Designing a nanobody against ExbD

The target is the bacterial biopolymer transporter ExbD: MPDGTRCDILTDTHAIEVDFADKWAEAIGQSLKYATQTGKKAGIVLKLKDRGDEKHLKRLREMARHYSMDIEIFLHRAS

The starting nanobody, numbered sequentially along its chain, is: EVQLVESGGGLVQAGGSLRLSCAASGFTYPIIDMTWYRQAPGKEREWVAAITIGGRTGYADSVKGRFTISRDNSKNTVYLQMNSLKPEDTAVYYCNVLVLGRYLYLSDYWGQGTQVTVSS

Predicted starting complex, target first:
């Protein structure tokens, strides 16, 4: 990255942050930052370790919807 | 061909240490995290520790301060250093690898498991 930070995953279309669900607010900031720096769409791979993490996903979705954030969420739930 | 090779399990006395390894090979897409789970007889599989491609780590409360997850990026290998082992840590430990494919589909792969037995 131009500022010396490192995007977790950079694809042809997305700049993607990989984070645990309880860090959802930080993940928004980092994913939007990397998307801005690269001109790509913001993405988050959100890792839910158990059902107690579902509240974090709901909070992420609510925030993104309310402020019209263009972020694609890729979910990983442990079985 | 995709392979996950787990090693380092065994029998150890309480208070002892073991180091588990999970070596991933044959993957053509980036591994975006590697996670250790465990399952004791008669219990549900439990998340233990994970390390992301960005280097962020997470631990279950039951193992914080005793277990350390680490990664050798050059070898696609993750390690679980298990110190101060307790009989409650007895389980089959499984390695899980999460991959983001070319079309942005998440897929995970599981190892066969390695038995850890902690005697009192």

All structures and outcomes here are computed predictions, and real binding may differ.

Trial 1 makes G54S/L98R. The binder's G54, in CDR2, grazes target D8, and L98, in CDR3, rests against target H76. Is the variant predicted to bind worse than the running best, our starting design?

Result: Yes, far worse. The model cannot place it reliably. Either larger side chain may crowd the interface.

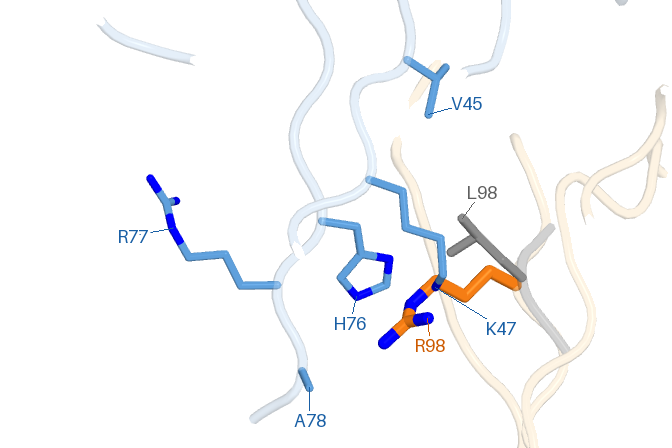
L98R near target V45, K47 and H76, with old side chains gray, new ones orange and target residues blue. In every panel, a dashed line is a polar contact in that particular model; the text counts only contacts that most of the models share.

Trial 2 makes R56N/G58N in CDR2. R56 forms salt bridges with target D8, E17 and D19 and hydrogen-bonds to target V18's backbone, while G58 skims target F20. True or false: the variant would be predicted to outperform the running best.

Result: False, they roughly tie, so the start stays. N56 hydrogen-bonds to target D19, and N58 lies against F20, perhaps offsetting the lost salt bridges.

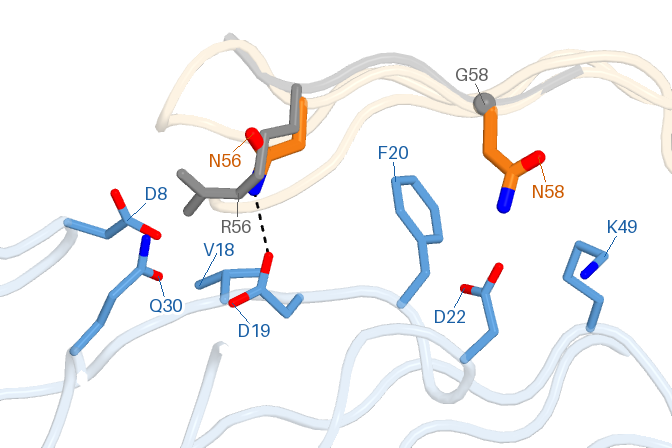
R56N/G58N with target D8, V18, D19 and F20.

Trial 3 makes T57W, at a CDR2 position that only brushes target F20. Claim: the variant and the running best have about equal predicted binding. True or false?

Result: True, and the start stays. Tryptophan hardly reaches F20 either, so its bulk probably adds little.

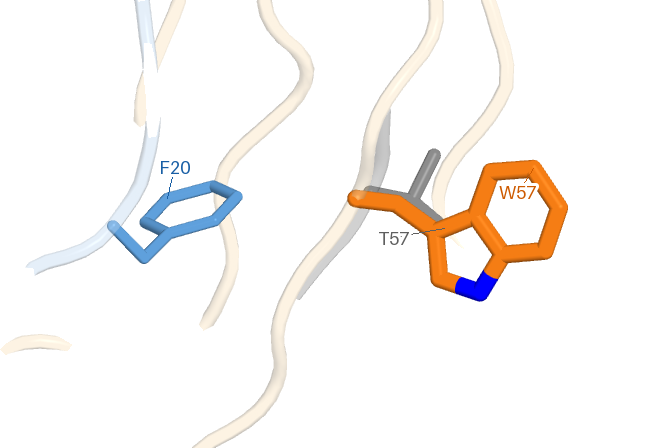
T57W beside target F20.

Trial 4 makes R56K/G58L, replacing the arginine at the target's acidic patch and the glycine beside target F20. Is predicted binding worse than for the running best?

Result: No, it is better, and both mutations carry forward. K56 keeps the salt bridges to target E17 and D19, while L58 packs against F20. Keeping the charge while covering an aromatic ring plausibly helps, though neither mutation is tested alone.

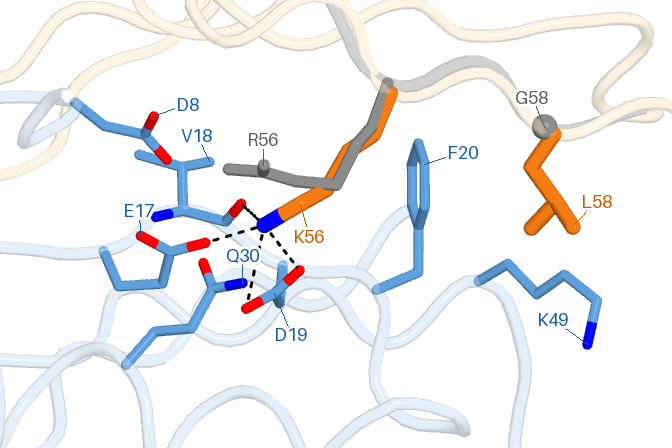
R56K/G58L with target D8, E17, D19 and F20.

Trial 5 makes A50S/T52D in CDR2. Both original residues lean on target F20, and T52 also on target V18. True or false: the variant is expected to beat the running best.

Result: False, it falls far behind. S50 still meets F20, but D52 loses its packing and sits near target D8. Repulsion between the two acids is a likely contributor.

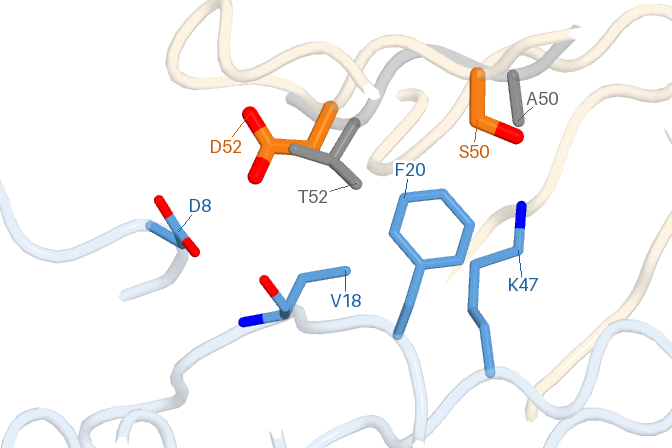
A50S/T52D with target D8, V18 and F20.

Trial 6 makes L98M/L104Y in CDR3. L98 contacts target H76, and L104 contacts target H14 and F74. Claim: predicted binding about matches the running best. True or false?

Result: False, the variant is worse. M98 also reaches target V45, and Y104 hydrogen-bonds to target T11 and T13, but binder D108 loses its hydrogen bond to H76. The added bulk may unsettle the loop.

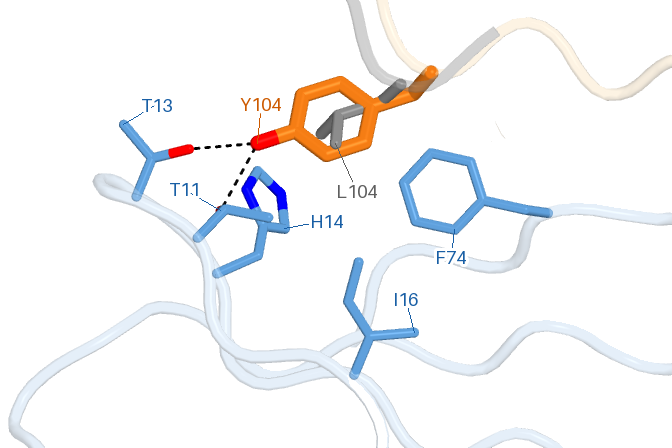
L104Y with target T11, T13, H14 and F74.

Trial 7 makes T57A/L100G. T57 grazes target F20, and L100, in CDR3, packs against target I9. Does the model expect weaker binding than for the running best?

Result: Yes, weaker. Neither new residue keeps steady contact, and binder L104 leaves target H14. Glycine may remove useful hydrophobic surface and loosen CDR3, though T57A could share the cost.

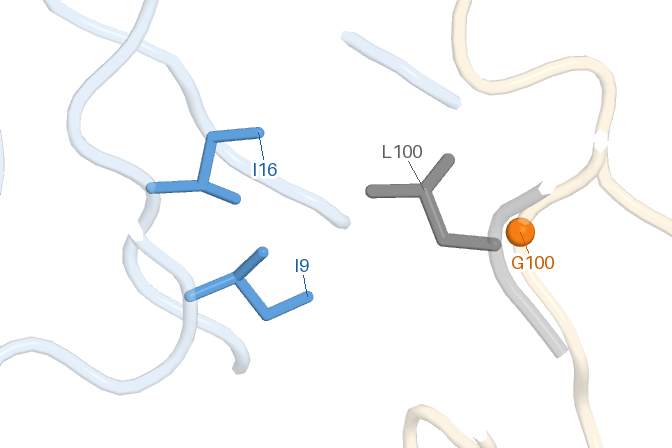
L100G with target I9 and I16.

Trial 8 makes I53R/K56R in CDR2. I53 rests on target D8, and K56 pairs with target E17 and D19. True or false: the variant would outperform the running best in predicted binding.

Result: False, it would underperform. R53 scarcely meets D8, and R56 keeps both salt bridges but loses the hydrogen bond to target V18's backbone. Extra positive charge seems of little use when it fails to pair.

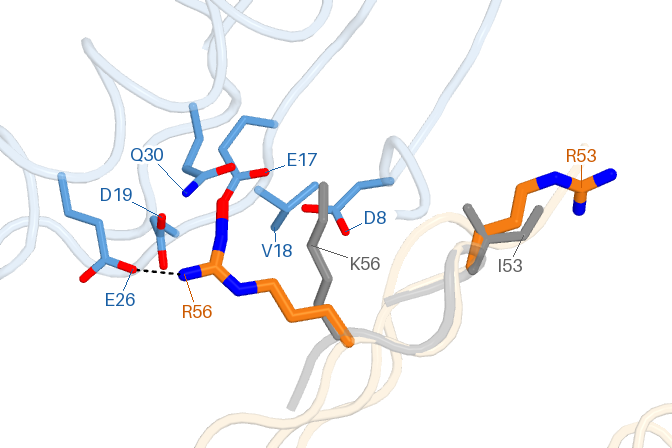
I53R/K56R with target D8, E17, V18 and D19, the old binder overlaid on the new pose.

Trial 9 makes I53V/K56R, again replacing the residues at target D8 and at target E17 and D19. Claim: the variant and the running best are modelled to bind about equally. True or false?

Result: False, the variant is worse. V53 still touches D8, and R56 even adds a salt bridge to it, so the contacts do not explain the decline.

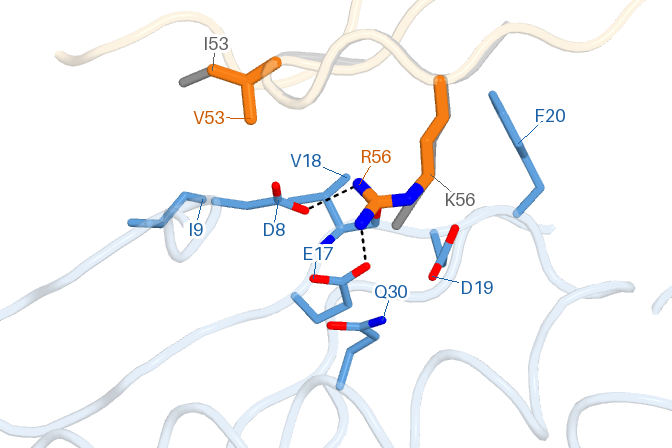
I53V/K56R with target D8, E17 and D19.

Trial 10 makes T57L, where threonine makes only glancing contact with target F20. Is the variant predicted to be worse than the running best?

Result: Yes, it is worse. Leucine's contact is just as faint, leaving the cause unclear.

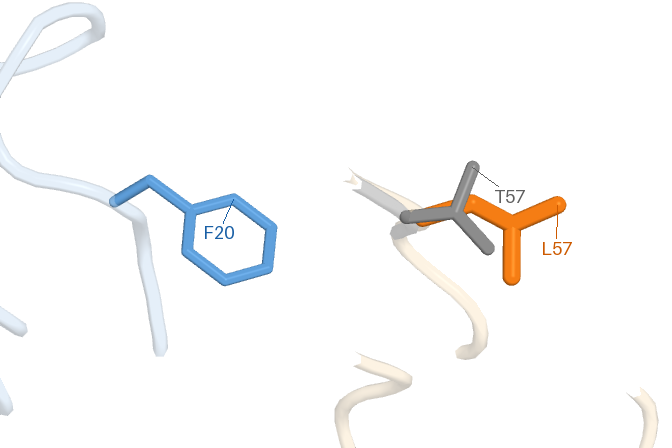
T57L beside target F20.

Trial 11 makes I32R/A50G. I32, in CDR1, nestles against target I9, V18 and V45, and A50 against target F20. True or false: predicted binding improves on the running best.

Result: False, it is far worse, with no reliable bound arrangement. A charge probably suits that hydrophobic patch poorly, and glycine also removes a methyl group from beside F20.

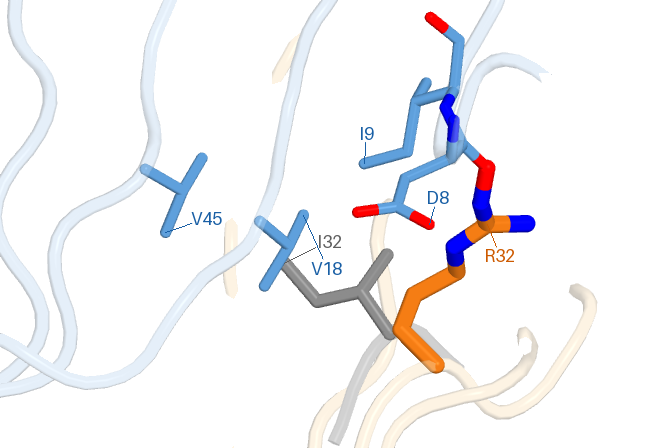
I32R with target I9, V18 and V45.

Trial 12 makes T57W/L58V. T57 brushes target F20, while L58 packs against it. Claim: expected binding is about level with the running best. True or false?

Result: False, the variant is better, and both mutations are kept. V58 touches target F20 and K49, and binder framework residue W47 gains a hydrogen bond to target D50. W57 remains peripheral. Its earlier tie hints that valine's compact fit matters, but that tie came with different neighbours.

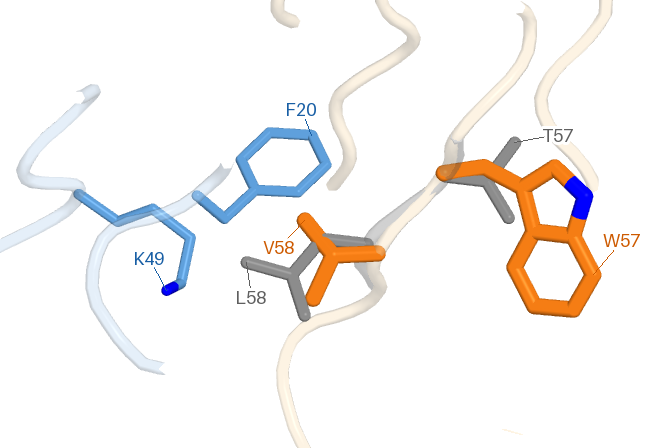
T57W/L58V with target F20 and K49.

Trial 13 makes L98G, removing the CDR3 side chain that lies against target H76. Is the variant expected to bind worse than the running best?

Result: No, better, and G98 carries forward. Glycine hardly meets H76, but binder D33 gives up its salt bridge with target K47 to hydrogen-bond to H76, while binder Y37 hydrogen-bonds to K47. Clearing space probably allows this rearrangement, consistent with the setbacks of the pairs containing R98 and M98.

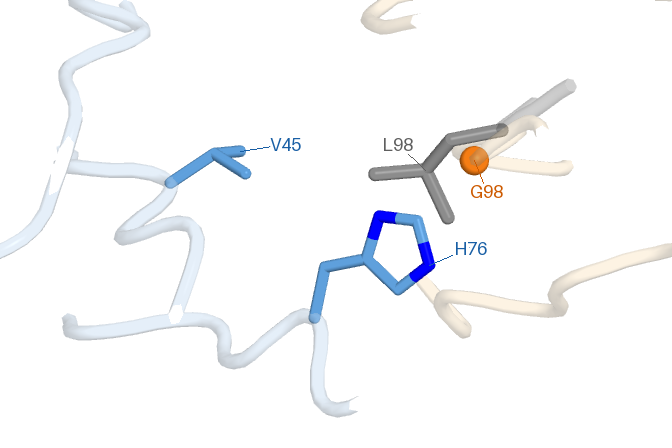
L98G with target V45 and H76.

Trial 14 makes N96T at the base of CDR3, where asparagine now hydrogen-bonds to target H76. True or false: the model favors the variant over the running best.

Result: False, it is worse. T96 has no lasting contact, and hydrogen bonds from binder Y37 to target K47 and binder D108 to target S79's backbone vanish. Threonine may be too short to sustain this network.

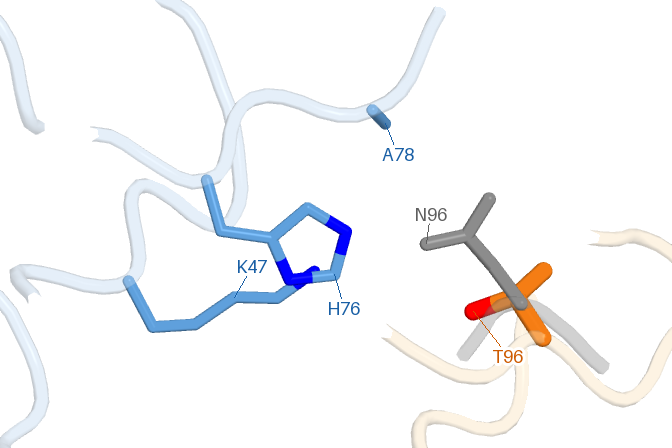
N96T with target K47, H76 and A78.

Trial 15 makes D108E in CDR3. D108 rests against target H76 and hydrogen-bonds to target S79, including its backbone. Claim: the variant and the running best are predicted to bind about equally. True or false?

Result: True, and D108 stays. Glutamate preserves the hydrogen bonds to S79, which suggests that either acid can serve.

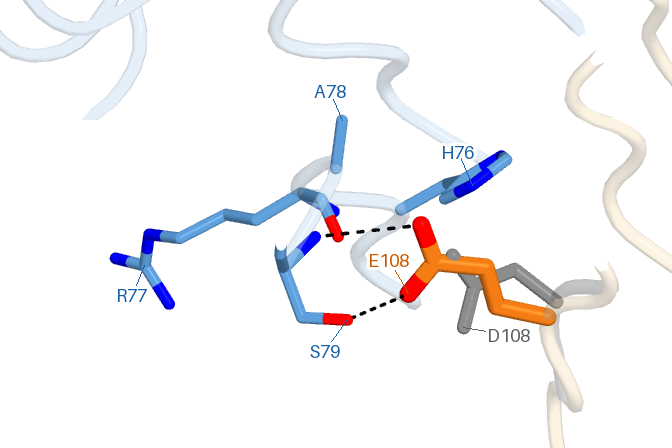
D108E with target H76, A78 and S79.

Trial 16 makes V58G/D108A. V58 contacts target F20 and K49, and D108 holds target H76 and S79. Is predicted binding poorer than for the running best?

Result: Yes, poorer. G58 merely skims F20, A108 loses the bonds to S79, and binder W47 lets go of target D50. Trimming either side chain could account for the loss.

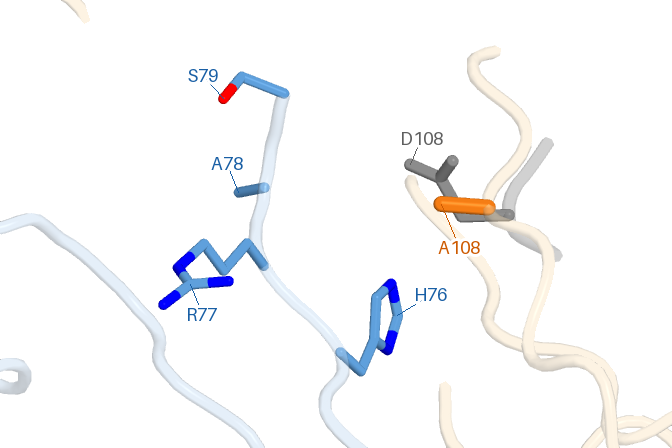
D108A with target H76, A78 and S79.

Trial 17 makes A50V/V58Y. Both original residues touch target F20, and V58 also touches target K49. True or false: the variant would outperform the running best in the model.

Result: False, it would underperform. V50 adds contact with target K47 and K49, and Y58 hydrogen-bonds to target D22. These gains do not explain the result, though crowding around F20 is possible.

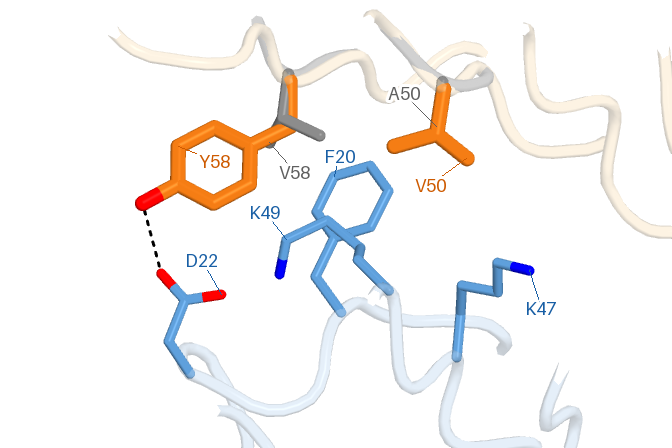
A50V/V58Y with target F20, D22, K47 and K49.

Trial 18 makes T52I/D108Y. T52 sits against target V18 and F20, and D108 bonds to target S79. Claim: predicted binding is about the same as for the running best. True or false?

Result: False, the variant is far worse. I52 keeps its packing, but neighbouring K56 loses its bonds to target D8 and V18. Y108 trades S79 for a hydrogen bond to target L75's backbone. Both bulkier residues may disrupt polar anchors.

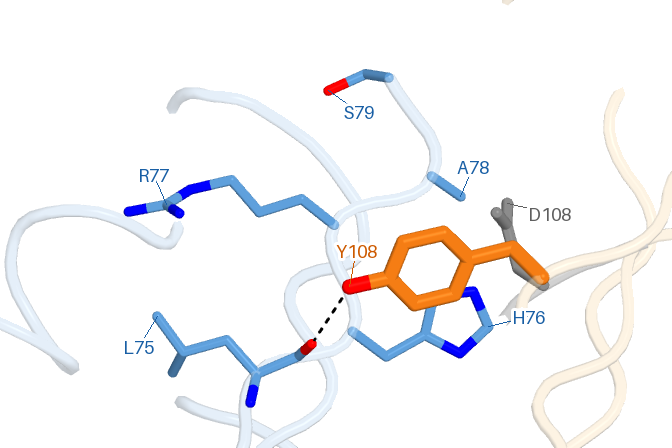
D108Y with target L75, H76 and S79.

The best design overall comes from trial 13. It carries R56K/T57W/G58V/L98G relative to the start, is predicted to bind far better, and has a confidently modelled interface.

Its sequence is: EVQLVESGGGLVQAGGSLRLSCAASGFTYPIIDMTWYRQAPGKEREWVAAITIGGKWVYADSVKGRFTISRDNSKNTVYLQMNSLKPEDTAVYYCNVGVLGRYLYLSDYWGQGTQVTVSS

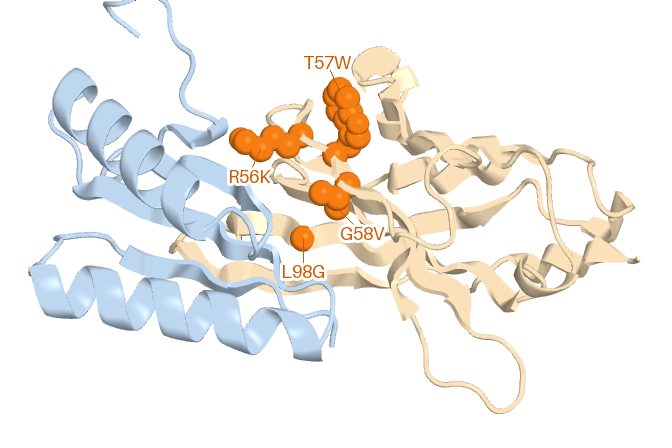
The final complex, with the target pale blue, the binder pale orange and side chains that differ from the start as orange spheres.

What does ExbD want from a binder? The predictions favor hydrophobic cover on its strands: binder I32 on target I9 and V45, and binder L100, L104 and L106 along the face around target F74. Around target F20 they favor compact side chains, as in binder A50, T52 and V58. The target's acidic D8, E17 and D19 are well matched by lysine at binder position 56.

Near target H76 and S79, the predictions favor a polar network: binder D33 and N96 bonding to H76, an acid at 108 bonding to S79, and glycine at 98 leaving room. The binder's framework joins in, with Y37 at target K47, W47 at target D50 and E44 at target R51.

They disfavor leucine at binder position 57 and threonine at 96. On evidence from paired mutations only, they also argue against a charge at 32, an acid at 52, extra bulk around target F20 and stripping the side chains at 100 or 108. Added contacts alone do not ensure better predicted binding.